The starting design is a 114-residue nanobody directed at a DUF4242 domain-containing protein from Actinomycetes, of which the sequence below may be one domain. All structures and binding effects described here are computed, not measured.

Target: MYLAIVTLVPGAATPRQPIDEQVLVDVLWTRVTPTDRIEHISTAVSADVIELGFYVHAENRREADRAARSIGDRACGTVPVLREWRPAPGARDQ

Starting nanobody: DVQLQESGGGLVQAGGSLRLSCAASGSISSLLAVGWWRQAPGKEREFVARIIERDNIKLADSVKGRFTISIDSAENTLALQMNRLKPEDTAVYYCFALDYGQYWGQGTQVTVSS

In silico complex, binder last:
Amino acid sequence: MYLAIVTLVPGAATPRQPIDEQVLVDVLWTRVTPTDRIEHISTAVSADVIELGFYVHAENRREADRAARSIGDRACGTVPVLREWRPAPGARDQ
Amino acid sequence: DVQLQESGGGLVQAGGSLRLSCAASGSISSLLAVGWWRQAPGKEREFVARIIERDNIKLADSVKGRFTISIDSAENTLALQMNRLKPEDTAVYYCFALDYGQYWGQGTQVTVSS
């Protein structure tokens, strides 16, 4: 099992109100499919960064990072509260 | 921007029932998530119930079997039916919504006497 992190950064304006982390986890589960092989989701929300932690039951780290990136992209595209956020490039995204 | 207004709070005897309603300025059924939190004196705000995208329902363990959450699309309201109320349910109940931001109502007091 691998922990894959997707880091989100704000687009134009910094959100003024923190997002409830419990509700965000629940919403992310609605964007997960069985083929993503997600065991657990965690989030950390701050004023200028959102970190999405996906615990992926994958064969290797590269597969886990790819699955997490796919979910992160899907979430930013379809979850209204995340529309002004975008995945940032990071060591784990490579 | 979503404006939320709670109603239906009050004083009730233990074992009784109350129904809370929350009116929204926009379509409730189009919101990503809606729900209820509560805060008792001297305690942190705690989760009670929520609905994600009209049909994904979750209730706190402390209220399962006693509380029911629902959306009335015709009235455009979020409801919390509270049965078999206990003194421990005494709190200010807040309606909440999540869409492009996170929004809260002003709260309605529920007091359950023993």

Residues are numbered sequentially along each chain rather than by an antibody scheme, and every swap is in the binder.

The nanobody sits across a target helix and neighbouring loops. Along the helix, binder W37 and F96 cover target V23, binder I52 rests on target D26 and V27, and binder L32 lies between target V27 and P80. Salt bridges join binder R50 and K58 to target D26, and binder E53 to target R31. CDR3 reaches the target's loops at D20 and P80 to R83. Each mutant is compared with the parent sequence, meaning the best design so far.

## Mutant 1: L98R

Q: Binder L98, in CDR3, rests against target V81. What happens with L98R?

A: The mutant is predicted to bind far worse, and no reliable pose emerges. Arginine probably brings an unwelcome charge into a greasy spot.

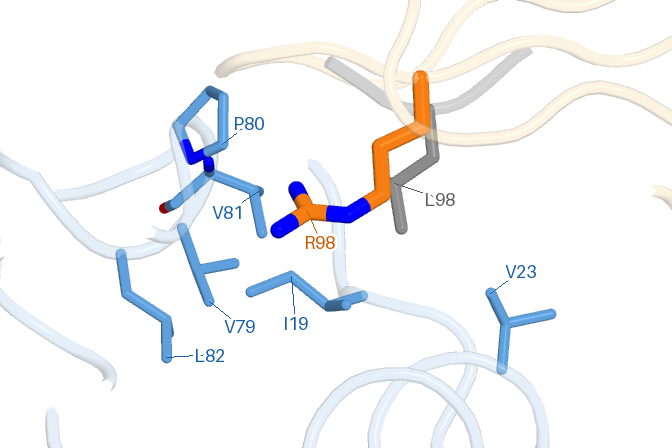
L98R laid onto the parent's pose near target I19, V23 and V81, with the old side chain gray, the new one orange and target residues blue. The close-ups each come from a single predicted structure, whose polar contacts are dashed; the discussion ignores those that don't recur across predictions.

## Mutant 2: R50L, D99Y, Y100E

Q: Binder R50 in CDR2 pairs with target D26. In CDR3, D99 forms a backbone hydrogen bond with target V81, and Y100 lies on target P80 and R83. How do R50L, D99Y and Y100E fare together?

A: This is expected to be a stronger binder, and it becomes the parent sequence. Y99 keeps the backbone bond and adds contact with target P80. L50 meets target V23, while E100 only grazes the target and binder K58 loses its salt bridge. A ring against proline may help, but no swap is isolated.

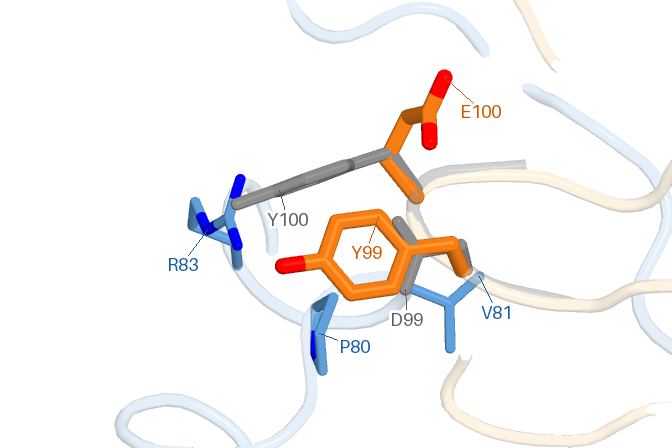
D99Y and Y100E beside target P80, V81 and R83.

## Mutant 3: L98I

Q: Binder L98 still touches target V81. What does its isomer do, in L98I?

A: Predicted binding is far worse, with no dependable placement. Being hydrophobic is apparently not enough: isoleucine branches closer to the backbone, which may spoil the fit.

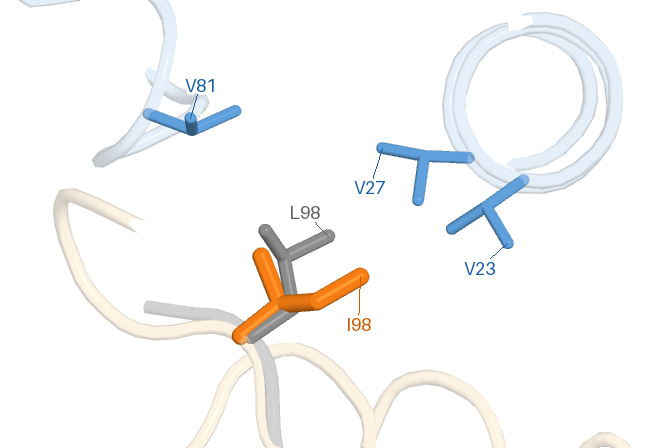
L98I laid onto the parent's pose near target V23, V27 and V81.

## Mutant 4: L98G

Q: What follows when L98G removes the binder side chain that meets target V81?

A: A much weaker binder is expected, and its position is uncertain. Glycine likely leaves a gap and loosens CDR3.

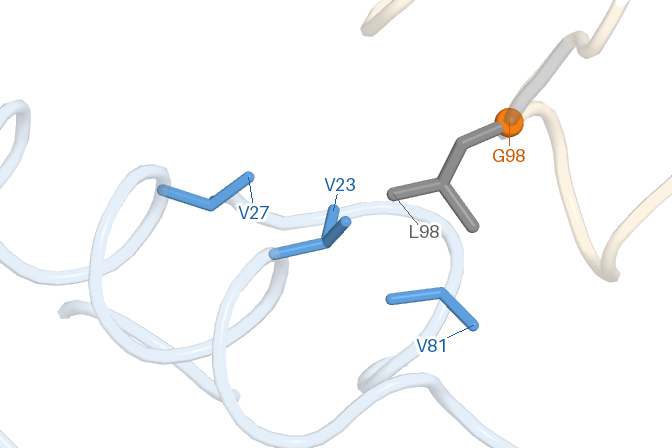
L98G on the parent's pose, with target V23, V27 and V81.

## Mutant 5: I52L

Q: Binder I52, in CDR2, leans on target D26 and V27. How does I52L compare?

A: It is predicted to bind far worse and finds no convincing pose. Isoleucine's early branch may suit the helix surface or steady the binder's own strand.

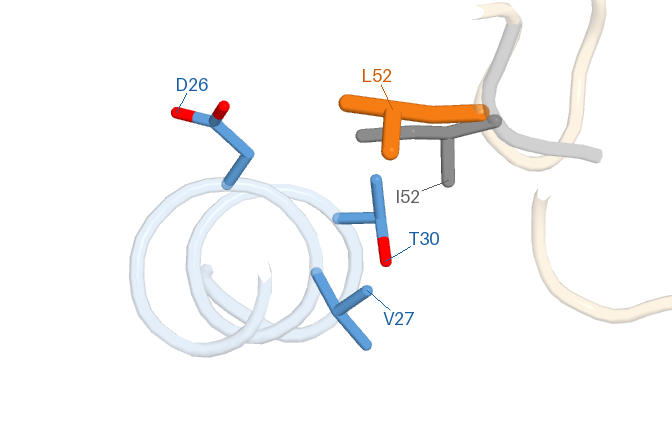
I52L laid onto the parent's pose beside target D26, V27 and T30.

## Mutant 6: L50A, L98P, Y99Q

Q: Binder L50 touches target V23, L98 touches target V81, and Y99 covers target P80 while bonding to the V81 backbone. What comes of L50A, L98P and Y99Q?

A: The trio is expected to bind much more weakly, without a settled pose. All three reduce hydrophobic surface, and proline could distort CDR3, but their effects cannot be separated.

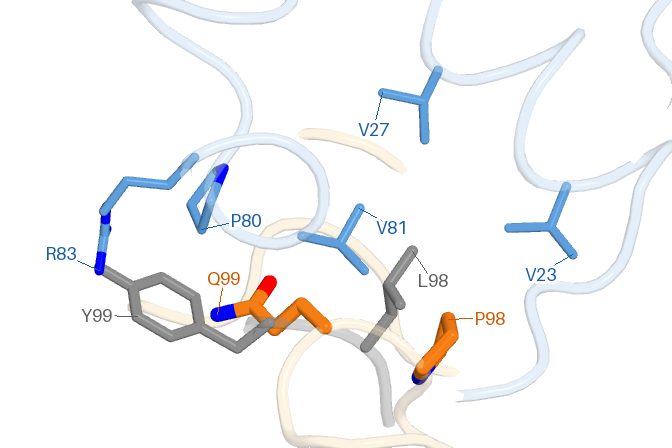
L98P and Y99Q on the parent's pose, near target V23, V27, P80 and V81.

## Mutant 7: L32A

Q: Binder L32, in CDR1, spans target V27 and P80. What does the smaller side chain of L32A do?

A: The prediction is for far worse binding, and no trustworthy complex forms. With the rest of the binder unchanged, alanine probably leaves this space underfilled.

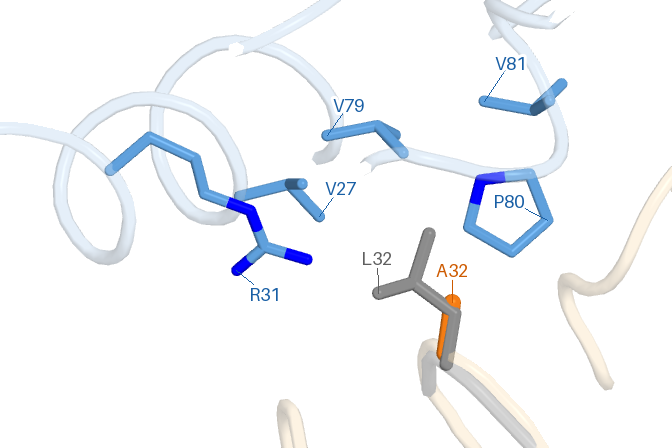
L32A laid onto the parent's pose near target V27, R31, V79 and P80.

## Mutant 8: L32F

Q: What does L32F, a larger side chain, do at the same site between target V27 and P80?

A: This mutant is predicted to bind better and is the new parent sequence. F32 retains both contacts and also reaches target R31 and V79. Binder I52 gains target T30, while L50 leaves target V23. The ring seems to fill the space between helix and loop more completely.

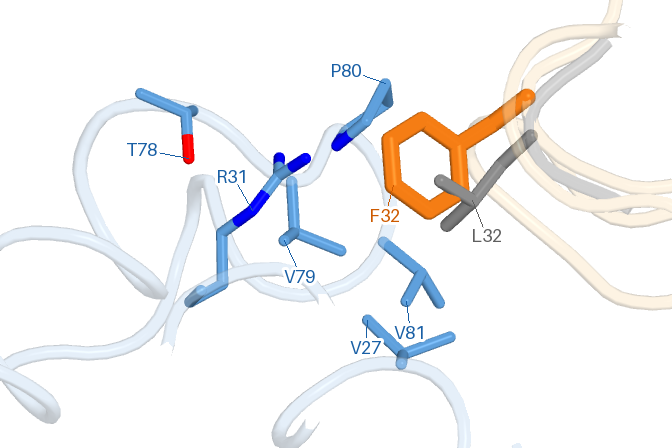
L32F among target V27, R31, V79 and P80.

## Mutant 9: E100Y, Q102A

Q: In this parent, binder E100 forms a salt bridge with target R83. Q102, also in CDR3, touches target I19 and hydrogen-bonds to the backbone of P18 and D20. What about E100Y with Q102A?

A: A far weaker binder is expected, with no assured pose. Tyrosine occupied position 100 in the starting design, so suspicion falls on alanine's inability to make Q102's bonds, though neither swap is tested alone.

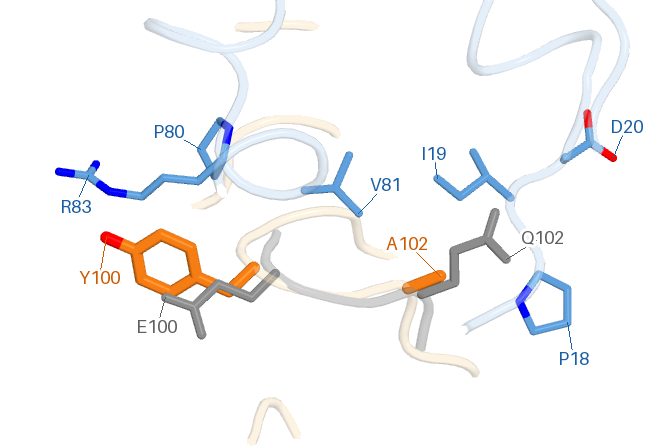
E100Y and Q102A with target P18, I19, D20, P80 and R83.

## Mutant 10: F32G, N56D, L98M

Q: Binder F32 contacts target V27, R31, V79 and P80; N56 in CDR2 touches target T30; L98 meets target I19 and V81. How do F32G, N56D and L98M combine?

A: Predicted binding is about the same, and the parent sequence stays. The pose shifts: G32 merely brushes target P80, D56 forms a salt bridge with target R31, and M98 lies on target P80 and V81. Binder A33 gains target P80 and W37 gains target D26, while I52 leaves the helix. These new contacts may offset the missing ring, so a small residue at 32 can work in another arrangement.

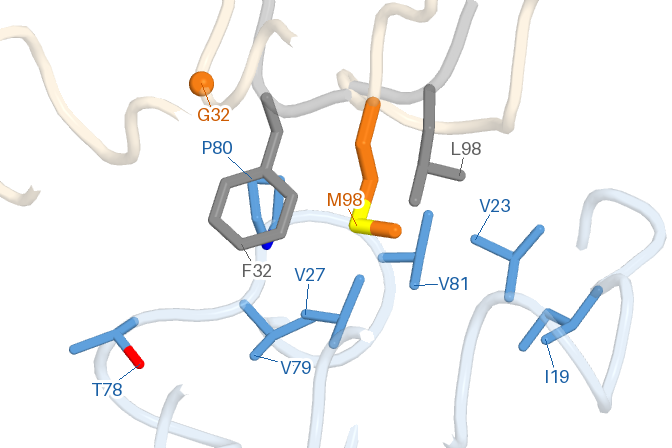
L98M and F32G near target I19, V27, P80 and V81.

## Mutant 11: Y99F

Q: Binder Y99 lies on target P80 and bonds to the V81 backbone. What happens when Y99F removes its hydroxyl?

A: The mutant is predicted to bind about equally well and is not carried forward. F99 keeps both interactions, suggesting that the hydroxyl adds little.

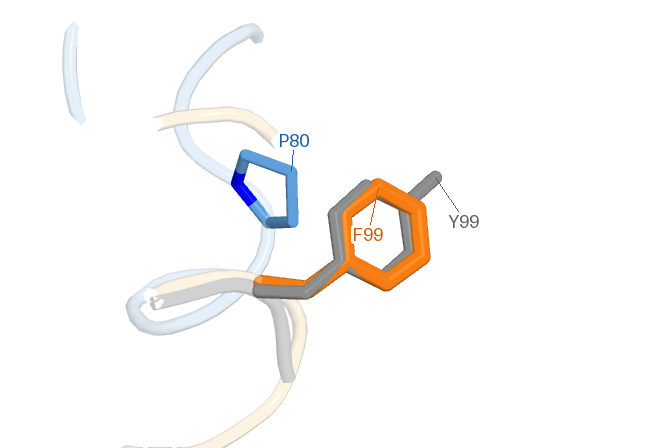
Y99F beside target P80.

## Mutant 12: N56Y, L98W, Y99F

Q: Binder N56 touches target T30, L98 touches target I19 and V81, and Y99 sits at target P80 and V81. What results from N56Y, L98W and Y99F?

A: Binding is predicted to be far worse, and the placement is unreliable. Y99F alone was neutral, so crowding by Y56, W98 or both is the likelier cause.

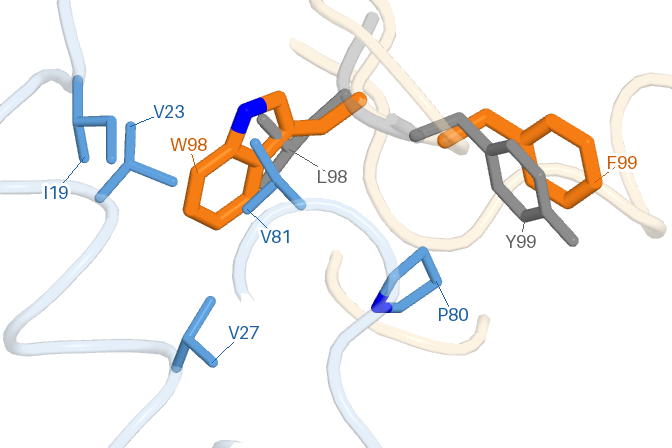
L98W and Y99F near target I19, V23, V27, P80 and V81.

## Mutant 13: L98N, Y99R, Q102K

Q: Binder L98 meets target I19 and V81, Y99 covers target P80, and Q102 bonds to the target backbone at P18 and D20. How do L98N, Y99R and Q102K perform?

A: They are expected to give a much weaker binder, with no clear pose. Polar groups replace hydrophobic contacts and lysine replaces a bonding amide; any of these could be responsible.

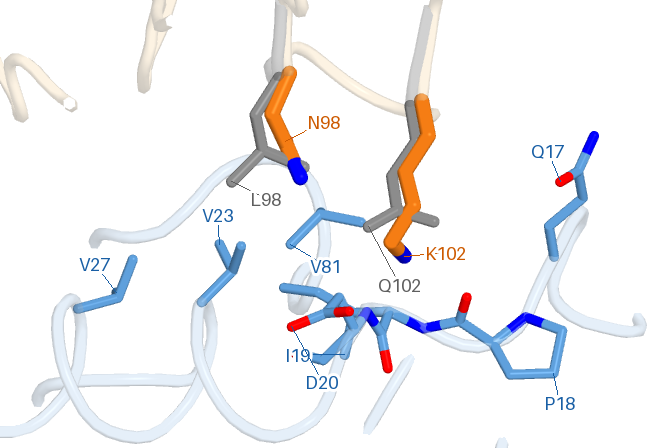
Q102K and L98N laid onto the parent's pose near target P18, I19, D20 and V81.

## Mutant 14: E53R

Q: Binder E53, in CDR2, forms a salt bridge with target R31. What is the effect of E53R?

A: The mutant is predicted to bind far worse and cannot be placed reliably. An attraction has probably become a repulsion between arginines.

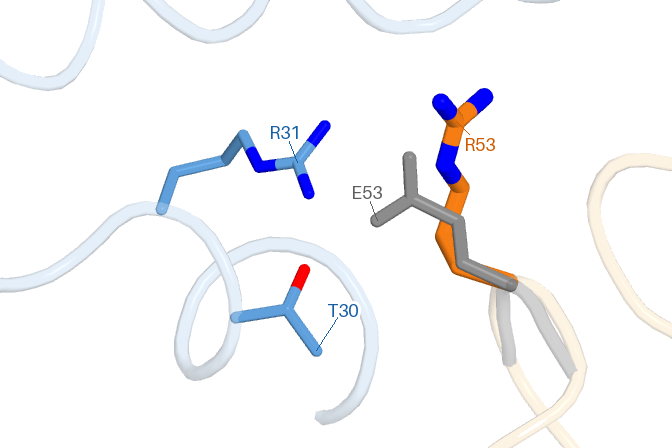
E53R on the parent's pose, beside target T30 and R31.

## Mutant 15: L50R, E100Y

Q: Binder L50 now only skims target D26, while E100 pairs with target R83. What happens when L50R and E100Y restore the starting residues?

A: A stronger binder is expected, and it takes over as the parent sequence. R50 regains the salt bridge with target D26, and Y100 lies across target P80 and R83. Binder W37 gains target Q22, while I52 loses target D26 and Q102 loses its bond to target P18. Either swap may supply the benefit. The result also hints that D99Y drove the gain in mutant 2 and Q102A the loss in mutant 9.

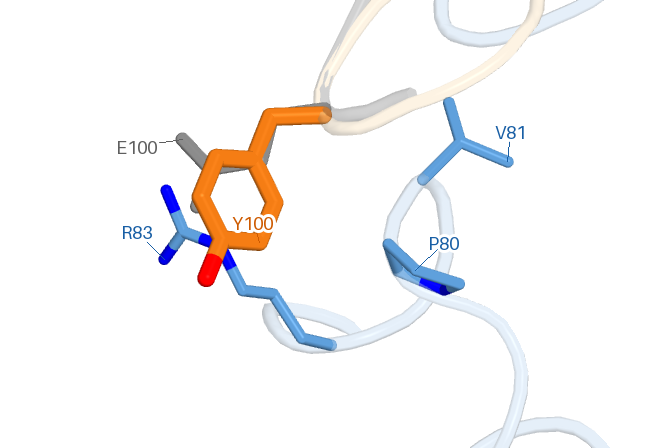
E100Y beside target P80, V81 and R83.

## Mutant 16: N56Q

Q: Binder N56 now has only a faint contact with target T30. What does the longer amide of N56Q do?

A: It is predicted to bind far worse. Q56 only grazes target T30 and R31, so the contacts do not explain the drop.

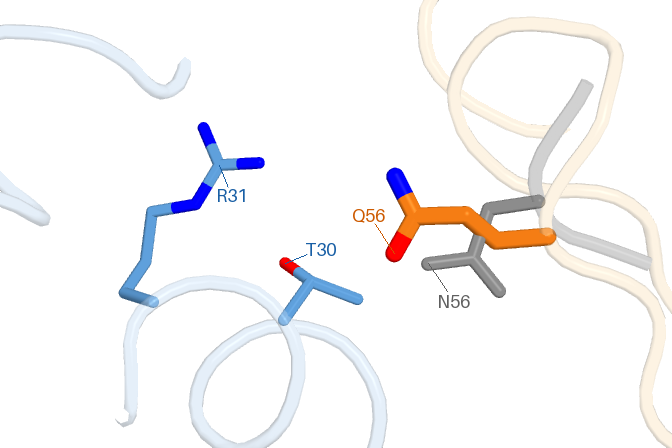
N56Q near target T30 and R31.

## Mutant 17: L98D, Y100K

Q: Binder L98 touches target I19 and V81, and Y100 covers target P80 and R83. How do L98D and Y100K fare?

A: Expected binding is much weaker, and no credible pose appears. Aspartate would put a charge in a hydrophobic patch, and lysine could repel target R83; either or both may matter.

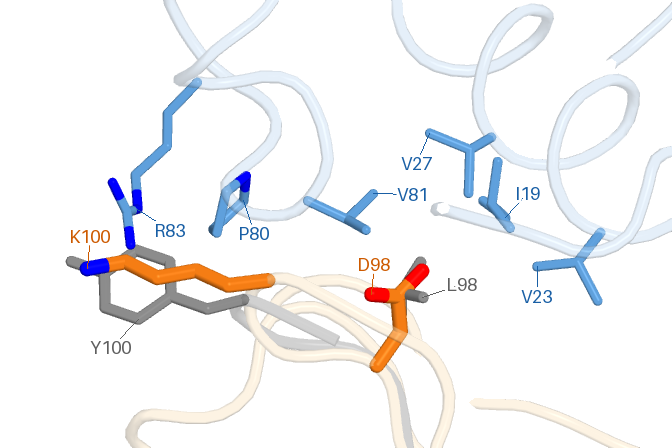
L98D and Y100K laid onto the parent's pose near target I19, P80, V81 and R83.

## Mutant 18: F32Y, Y99K, Q102A

Q: Binder F32 sits among target V27, R31, V79 and P80, Y99 covers target P80, and Q102 touches target I19 and bonds to the D20 backbone. What follows from F32Y, Y99K and Q102A?

A: This is expected to be a far weaker binder, with its pose unresolved. A buried hydroxyl, a lost ring and a lost hydrogen bond are all plausible causes, none isolated.

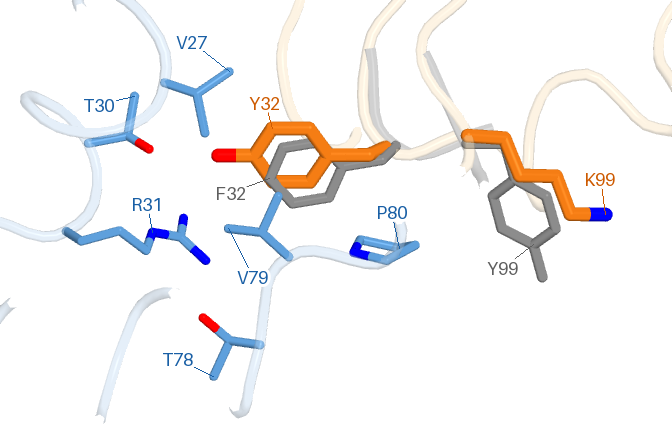
F32Y and Y99K on the parent's pose, near target V27, R31, V79 and P80.

## What the target favors

The best design overall is mutant 15. It differs from the start only by L32F and D99Y, is predicted to bind far better, and has a confidently modelled interface.

Final nanobody: DVQLQESGGGLVQAGGSLRLSCAASGSISSLFAVGWWRQAPGKEREFVARIIERDNIKLADSVKGRFTISIDSAENTLALQMNRLKPEDTAVYYCFALYYGQYWGQGTQVTVSS

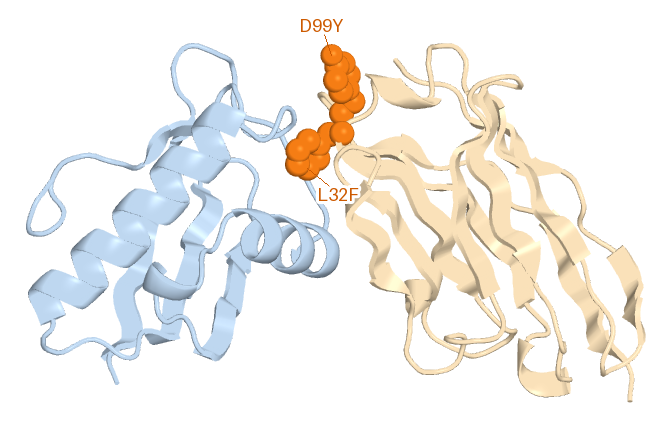
The whole final complex, with the target pale blue, the binder pale orange and the side chains changed by L32F and D99Y as orange spheres.

The predictions favor aromatic rings around target P80: phenylalanine at binder 32, reaching across to the helix, tyrosine or phenylalanine at 99, and tyrosine at 100. They favor leucine at 98 against target I19 and V81, and isoleucine at 52 against target V27 and T30, with binder F96 covering target V23.

Around this hydrophobic core, the preferred design has binder R50 and K58 facing target D26, and binder E53 facing target R31. Binder Q102 and the backbone of residue 99 supply hydrogen bonds to the target's loop backbones.

The predictions argue against a positive charge at binder 53, alanine at 32, glutamine at 56 and, less directly, losing Q102. They also discourage replacing L98, where only methionine was tolerated, alongside other swaps and in a shifted pose. At 52 and 98, even exchanging leucine and isoleucine is predicted to be costly, so side-chain shape appears to matter as much as hydrophobicity.